Engineer: The target is a polyhydroxyalkanoic acid system protein from Planctomycetia, possibly just one domain of it, and the binder is a nanobody.

Target sequence: MANYYVVVPHALGQDEALARLQRFLEDIERRYAPQVSDVRGEWEQNRLEFGFVASGLSIDGAMVVEHESVEVSGPLPLIAAMFRGRIEQTIRDELARLLQ

Starting nanobody: EVQLVESGGGLVQAGGSLRLSCAASGSASFGYFARWYRQAPGKQRELVASITYGGSTYYVDSVKGRFTISRDNAENTLYLQMNSLKPEDTAVYYCWDRRPGISGPEYWGQGTQVTVSS

The predicted pose of the binder on its target:
């Protein structure tokens, strides 16, 4: 079983980081359409569960917003494992933009 | 209107097991995320476990290894298998669903009481 994992540090504090990250899924959907579709997300406190379809593959994950970092992780279907690096870099880039 | 109906709660001794079920009524189906919450007396409602349509699961630390969330998308039913129950698991357990879309309406079941005696 393959997984992806990204950690991005920040100095915003948890409340400010949470506020900025409300747009995380919308930004990914907008920037990467039509390759990314069916974007879903559901917050619980500082944890966002999300899912989307990328190139016909269903990708699930979670984002946890901490006081000094944001962590994003999830399983990858084995067929998607070759794209792990691109998936992680995309998430890292979007988090860096929102957390600056 | 969607109704969520829980069953399977009851009184059980510590170390015992219970299996909770939640059925969504009518032709409605659970959305992409389905969850179990619980609320102990005098405490805020807390997430227990979550499962996606694709089967990805999450558990809070206090129940990891003891509870298993599952869903049957064909039968439109959500389950929580609770093993090795402890008195601190005593609570009203609620199933939760949100209709399609990020901002769709959320629905709660009426709750089922789980009581674990020492």
């Amino acid at each position: 079983m393959a997984n992806y994992y990204v950690v991005v540090p920040h100095a915003l504090g948890q409340d400010e980081a949470l506020a900025r990250l409300q747009r995380f899924l919308e930004d990914i959907e907008r920037r990467y359409a039509p390759q990314v579709s069916d974007v879903r997300g559901e917050w619980e406190q500082n944890r966002l569960e999300f899912g989307f379809v990328a190139s016909g593959l269903s990708i699930d994950g979670a984002m946890v917003v901490e006081h000094e970092s944001v962590e994003v992780s999830g399983p990858l279907p084995l067929i998607a494992a070759m794209f792990r690096g691109r998936i992680e870099q995309t998430i890292r880039d979007e988090l860096a933009r929102l957390l600056q | 209107e969607v109704q969520l109906v829980e069953s399977g709660g009851g009184l059980v001794q510590a170390g015992g097991s219970l299996r909770l079920s939640c059925a969504a009524s009518g032709s409605a189906s659970f959305g992409y995320f389905a969850r179990w919450y619980r609320q102990a007396p005098g405490k805020q409602r807390e997430l227990v476990a979550s499962i996606t349509y694709g089967g990805s699961t999450y558990y809070v630390d206090s129940v990891k290894g003891r509870f298993t969330i599952s869903r049957d998308n064909a039968e439109n039913t959500l389950y929580l298998q609770m093993n090795s129950l402890k008195p601190e698991d005593t609570a009203v357990y609620y199933c939760w669903d949100r209709r399609p879309g990020i901002s769709g309406p959320e629905y709660w079941g009426q709750g089922t009481q789980v009581t674990v005696s020492s």

Where does the nanobody sit?

Analyst: Mainly across the target's beta strands, on a face bearing acidic E42, E44, E49 and D60, with R40 and R47 nearby. Numbering runs sequentially along each chain, without an antibody scheme. All the structures and outcomes here are model predictions, untested by experiment.

Engineer: Each design mutates the template, meaning the best nanobody so far. What does R to Y at position 98 do?

Analyst: R98, in CDR3, lies against the target's E42 and forms a salt bridge with it. With tyrosine, predicted affinity falls steeply, and no reliable pose emerges. A neutral ring cannot pair charges with glutamate, which probably explains the loss. Arginine stays.

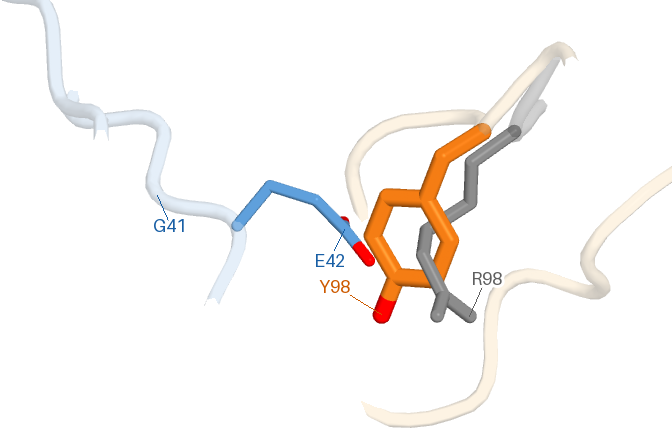
R to Y at position 98, overlaid on the earlier pose near target G41 and E42, with the old side chain gray, the new one orange and target residues blue. Throughout, dashed lines are the polar contacts of just the one model drawn; the discussion ignores those that don't recur across predictions.

Engineer: And T to S at position 52, in CDR2?

Analyst: T52 rests against the target's D60 and hydrogen-bonds to it. The mutation is computed to be favorable, so S52 enters the template. Serine keeps the hydrogen bond without the packing, suggesting that the hydroxyl is the useful part and threonine's methyl crowds the aspartate.

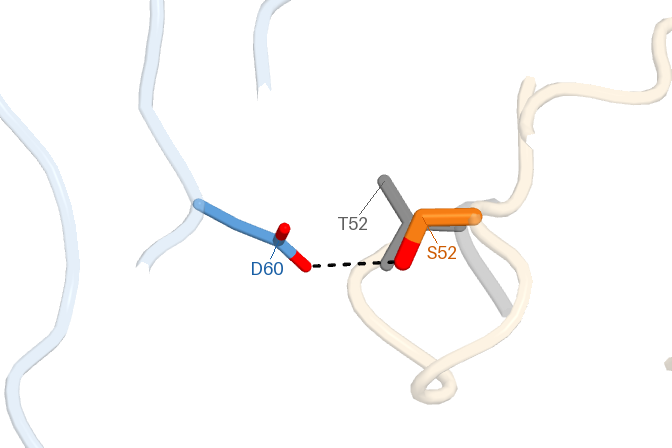
T to S at position 52, beside target D60.

Engineer: What about S to Q at position 50?

Analyst: S50, also in CDR2, hydrogen-bonds to the target's E49. The glutamine design is far less likely to bind, by the model, and cannot be placed with confidence. Glutamine can donate hydrogen bonds too, but may be too long for this space. The template keeps serine.

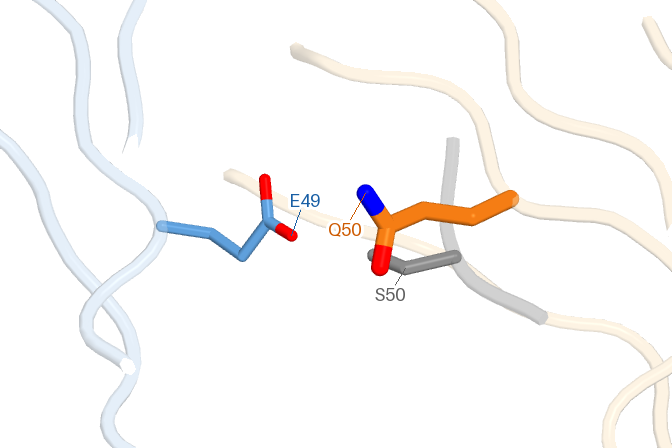
S to Q at position 50, beside target E49.

Engineer: How does R to K at position 35 fare?

Analyst: In the template, this CDR1 arginine forms a salt bridge with the target's E49 and hydrogen-bonds to the backbone of E42 and W43. Predicted affinity decreases sharply, so R35 remains. The lysine design has no dependable pose. Its charge is the same, but one amino group probably cannot span the partners that arginine's broad guanidinium reaches.

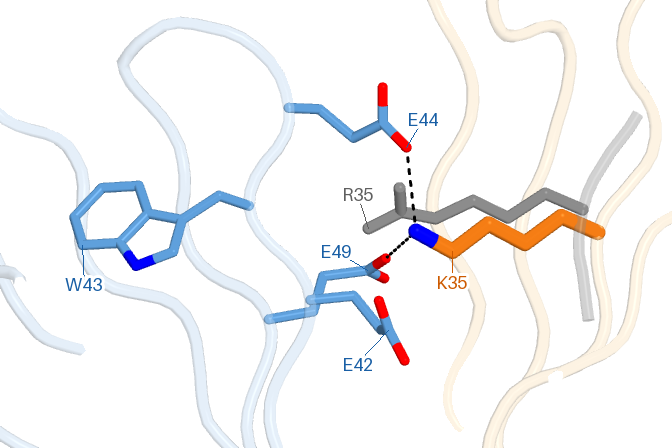
R to K at position 35, with target E42, W43, E44 and E49.

Engineer: What happens with S to F at position 56?

Analyst: S56, in CDR2, touches the target's D60 and hydrogen-bonds to it. Predicted affinity rises, and F56 is carried forward. The ring lies across target D60, G61, G74 and P75, while the hydrogen bond goes, as does the one from the nanobody's R35 to the W43 backbone. Glycine and proline offer a surface that a flat ring can cover, which plausibly outweighs those losses.

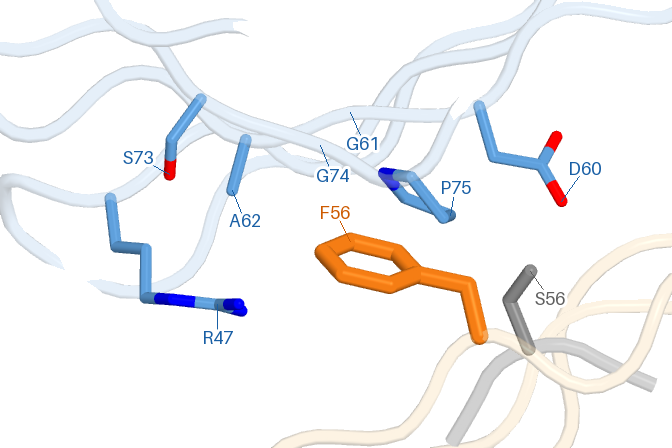
S to F at position 56, with target D60, G61, G74, P75 and their neighbors.

Engineer: And Y to W at position 58?

Analyst: Y58, in CDR2, leans against the target's R47. Predicted affinity is essentially unchanged, so the template retains tyrosine. Tryptophan meets the same arginine. Aromatic faces pair well with its positive charge, and either ring seems sufficient.

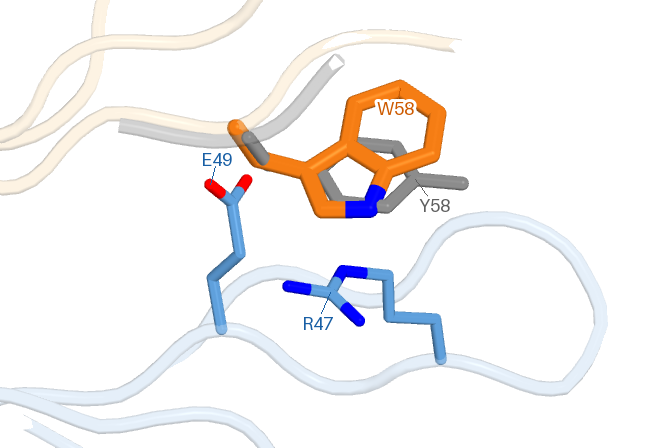
Y to W at position 58, with target R47 and E49.

Engineer: In CDR1, what comes of Y to V at position 32?

Analyst: Y32 contacts the target's R40 and D60, hydrogen-bonding to the latter. Valine is computed to be strongly unfavorable and is not kept. The model finds no convincing pose, presumably because a short side chain without a hydroxyl can neither span those residues nor bond to D60.

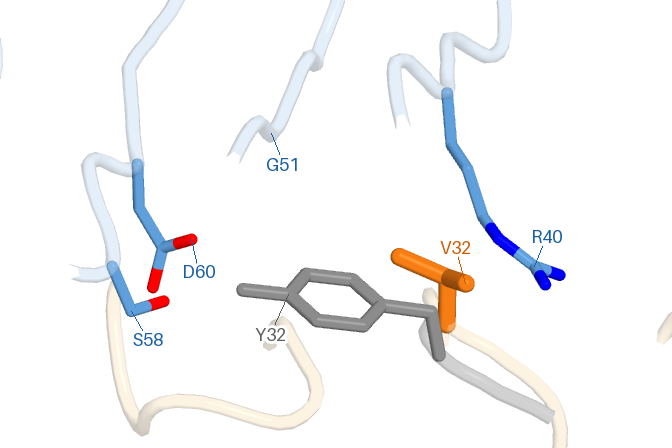
Y to V at position 32, with target R40, G51, S58 and D60.

Engineer: What does I to Q at position 102 do?

Analyst: I102, in CDR3, has no consistent contact with the target. The design is more likely to bind, by the model, and becomes the template. Q102 only grazes L25 on a target helix, while the nanobody's R35 regains its hydrogen bond to the W43 backbone. So faint a touch hardly explains the gain, and the effect may be indirect.

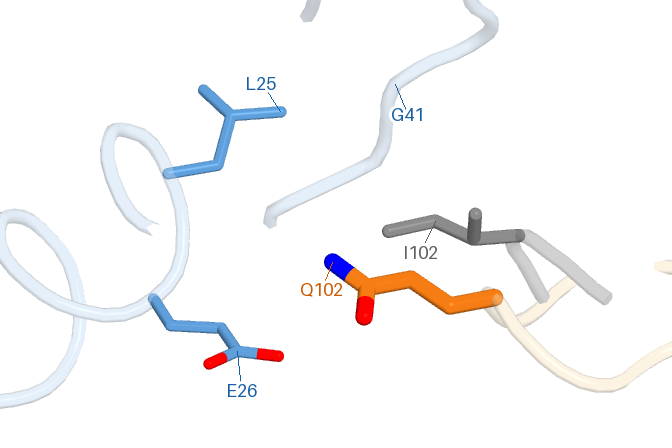
I to Q at position 102, with target L25, E26 and G41.

Engineer: How about Y to R at position 58?

Analyst: This replaces the ring lying against the target's R47. Predicted affinity drops a long way, and Y58 stays. There is no trustworthy pose to inspect, but trading an aromatic partner for another positive charge could well repel R47.

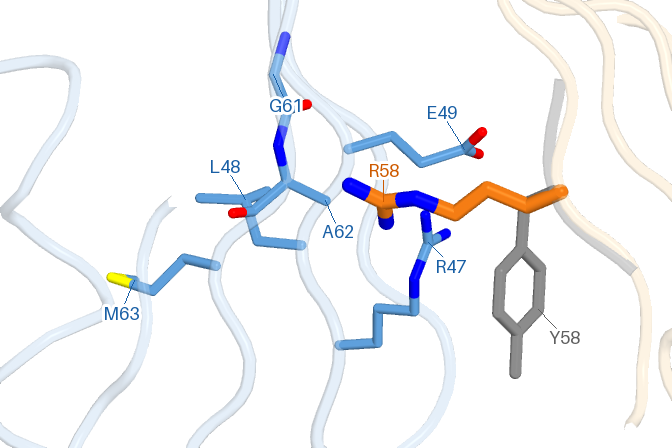
Y to R at position 58, overlaid on the earlier pose near target R47, L48 and E49.

Engineer: And Y to S at position 58?

Analyst: The same contact with target R47 is at stake. Predicted affinity decreases, though less severely than with arginine, and the template is unchanged. Serine hydrogen-bonds to the target's E49 but leaves R47. Together with the tryptophan result, this suggests an aromatic face is worth more here than another polar bond.

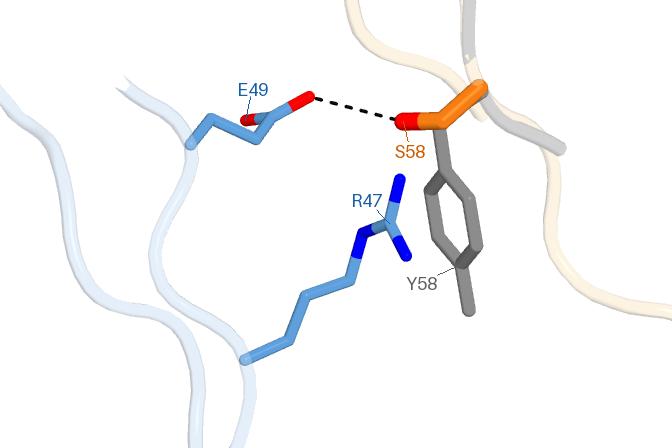
Y to S at position 58, with target R47 and E49.

Engineer: What follows from F to M at position 33?

Analyst: F33, in CDR1, covers the target's R40, G41, E42, E49 and F50. Methionine makes the design much less likely to bind, by the model, and is dropped. It reaches only E42 and E49. The nanobody's Y32 picks up contacts with target F50 and G51, including a backbone hydrogen bond to F50, but stops resting on D60. A flexible chain apparently cannot replace the ring's broad coverage.

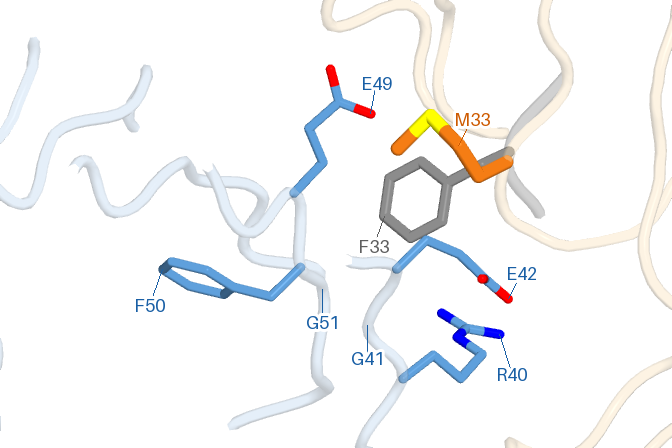
F to M at position 33, with target R40, G41, E42, E49, F50 and G51.

Engineer: And F to P at position 33?

Analyst: Starting from the same phenylalanine spread across the strands, the mutation is computed to be highly unfavorable, so F33 remains. Proline touches only target E42 and E49. The nanobody's S52 and G54 gain contacts with D60, but Y32 loses its hydrogen bond there, F56 comes off D60, and framework Y37 no longer leans on E44. Proline likely covers too little and may also distort the loop.

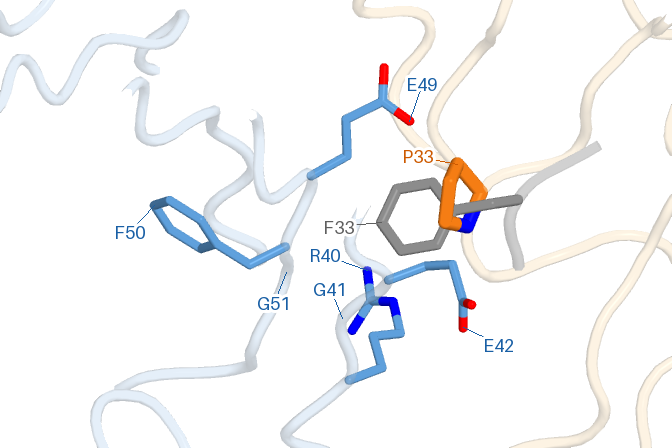
F to P at position 33, with target R40, G41, E42, E49, F50 and G51.

Engineer: What about F to S at position 33?

Analyst: This too removes the ring from the patch around target G41 and F50. Predicted affinity falls heavily, and the template stands. No credible pose is found, probably because a small polar side chain leaves that patch uncovered.

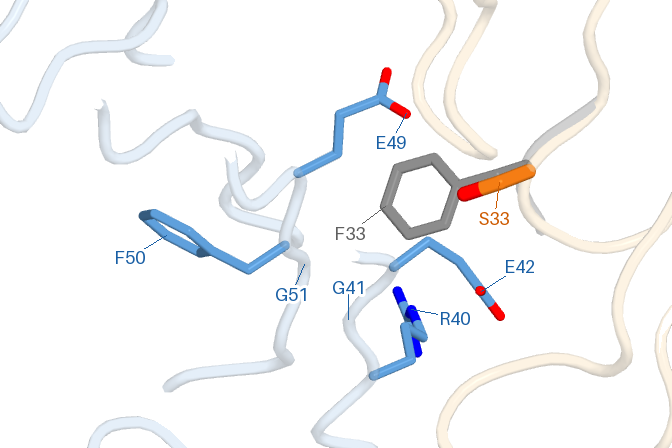
F to S at position 33, overlaid on the earlier pose with target R40, G41, E42, E49, F50 and G51.

Engineer: How does S to R at position 52 turn out?

Analyst: S52 hydrogen-bonds to the target's D60. With arginine there is a large decrease in predicted affinity, so serine is retained. R52 does form salt bridges with target E49 and D60, plus hydrogen bonds to the backbone of F50 and G61. However, the nanobody's Y32 loses its packing against D60, and F56 leaves D60 and G61. The bulky side chain seems to displace its neighbors at a cost its own bonds cannot repay.

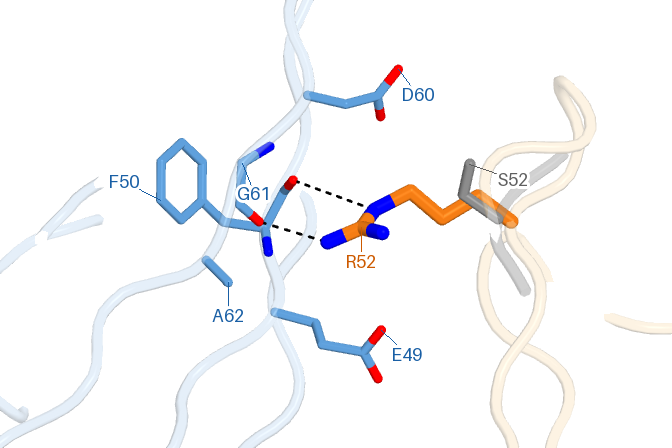
S to R at position 52, with target E49, F50, D60, G61 and A62.

Engineer: What does F to W at position 33 give?

Analyst: The template's ring reaches from target R40 and G41 across E42 to E49 and F50. By the model, the tryptophan design is far less likely to bind, and F33 stays. Tryptophan holds E42, E49 and F50 but misses R40 and G41. Every replacement that can be placed loses those residues, so the patch seems to need phenylalanine's particular shape, beyond aromatic character alone.

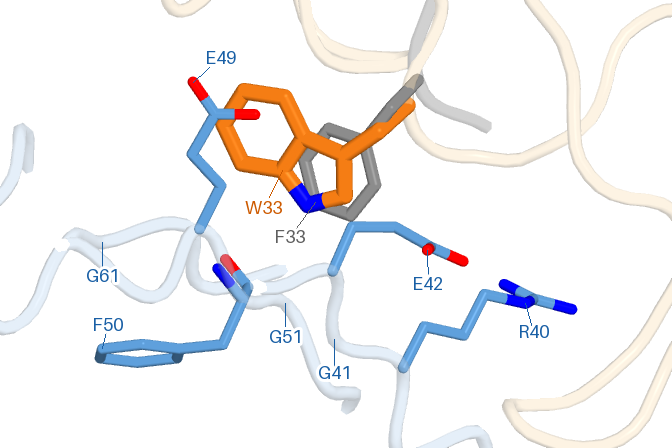
F to W at position 33, with target R40, G41, E42, E49, F50, G51 and G61.

Engineer: And S to R at position 50?

Analyst: That exchanges the hydroxyl bonded to the target's E49 for a positive charge. Predicted affinity falls drastically, and the mutation is discarded. The model cannot settle on a pose. Although the charge suits glutamate, arginine probably lacks room, as glutamine seems to.

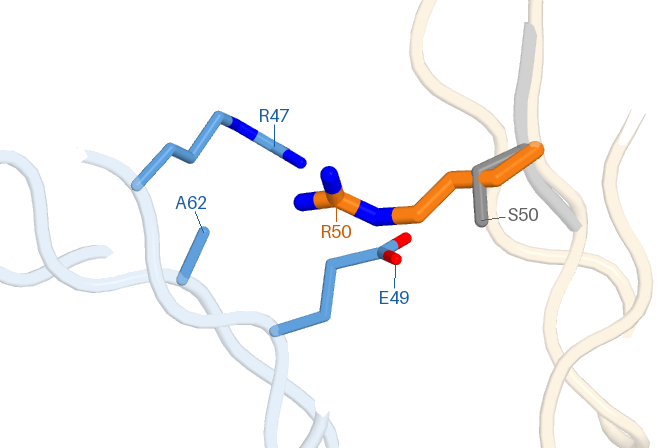
S to R at position 50, overlaid on the earlier pose with target R47, E49 and A62.

Engineer: What happens with R to H at position 35?

Analyst: R35 links the target's E49 to the backbone of E42 and W43. Histidine is computed to be very unfavorable, leaving the template as it is. No pose is reliable. Histidine is shorter and mostly neutral, and since lysine also fares badly, arginine's reach and hydrogen-bonding geometry appear to matter.

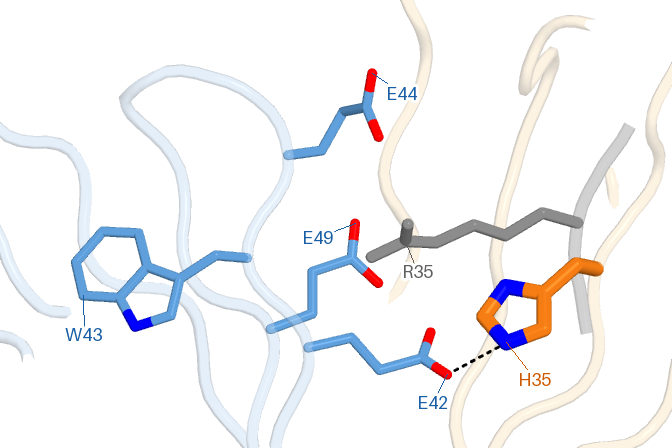
R to H at position 35, with target E42, W43, E44 and E49.

Engineer: And S to T at position 50?

Analyst: Serine's contact is its hydrogen bond to target E49. Predicted affinity decreases, less than with glutamine or arginine, and S50 is kept. Threonine preserves the bond and also presses against E49. Even an added methyl may crowd this position.

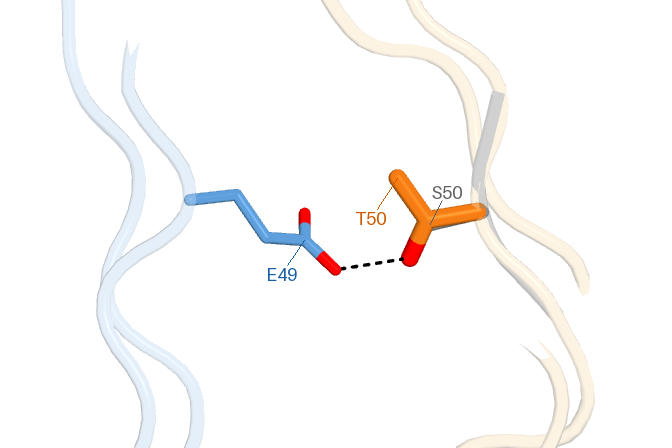
S to T at position 50, beside target E49.

Engineer: Which design comes out best overall?

Analyst: The one carrying T to S at position 52, S to F at position 56 and I to Q at position 102. Its predicted affinity is far higher than the starting nanobody's, with moderate confidence in the modelled interface.

Final nanobody: EVQLVESGGGLVQAGGSLRLSCAASGSASFGYFARWYRQAPGKQRELVASISYGGFTYYVDSVKGRFTISRDNAENTLYLQMNSLKPEDTAVYYCWDRRPGQSGPEYWGQGTQVTVSS

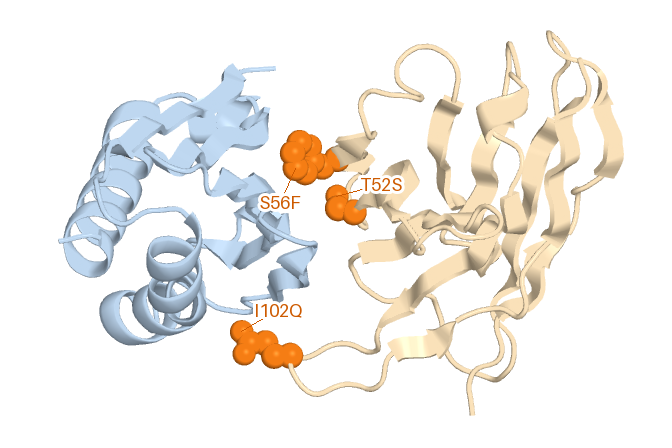
The final complex, with the target pale blue, the nanobody pale orange and side chains that differ from the start as orange spheres.

Engineer: So what does this target want from a binder?

Analyst: The predictions favor arginines and small hydroxyls facing its acidic residues, with aromatic rings covering the strands. On the nanobody, R35 pairs with target E49 and the nearby backbone, and R98 with E42. Serines at 50 and 52 bond to E49 and D60 without adding bulk.

Among the rings, tyrosine at 32 spans target R40 and D60, phenylalanine at 33 fits the patch around G41 and F50, and phenylalanine at 56 covers D60, G61 and P75. Position 58 takes tyrosine or tryptophan against R47. Glutamine is favored over isoleucine at 102, though it has no steady contact in the final complex. The nanobody's Y37 and L47 meet target E44, and W96 meets E42, but no design varies them.

The predictions argue against enlarging 50 or 52, replacing R35, R98 or F33, stripping the rings from 32 or 58, and setting a positive charge against R47. On this acidic face, a new salt bridge appears not to pay when it disturbs the neighboring rings.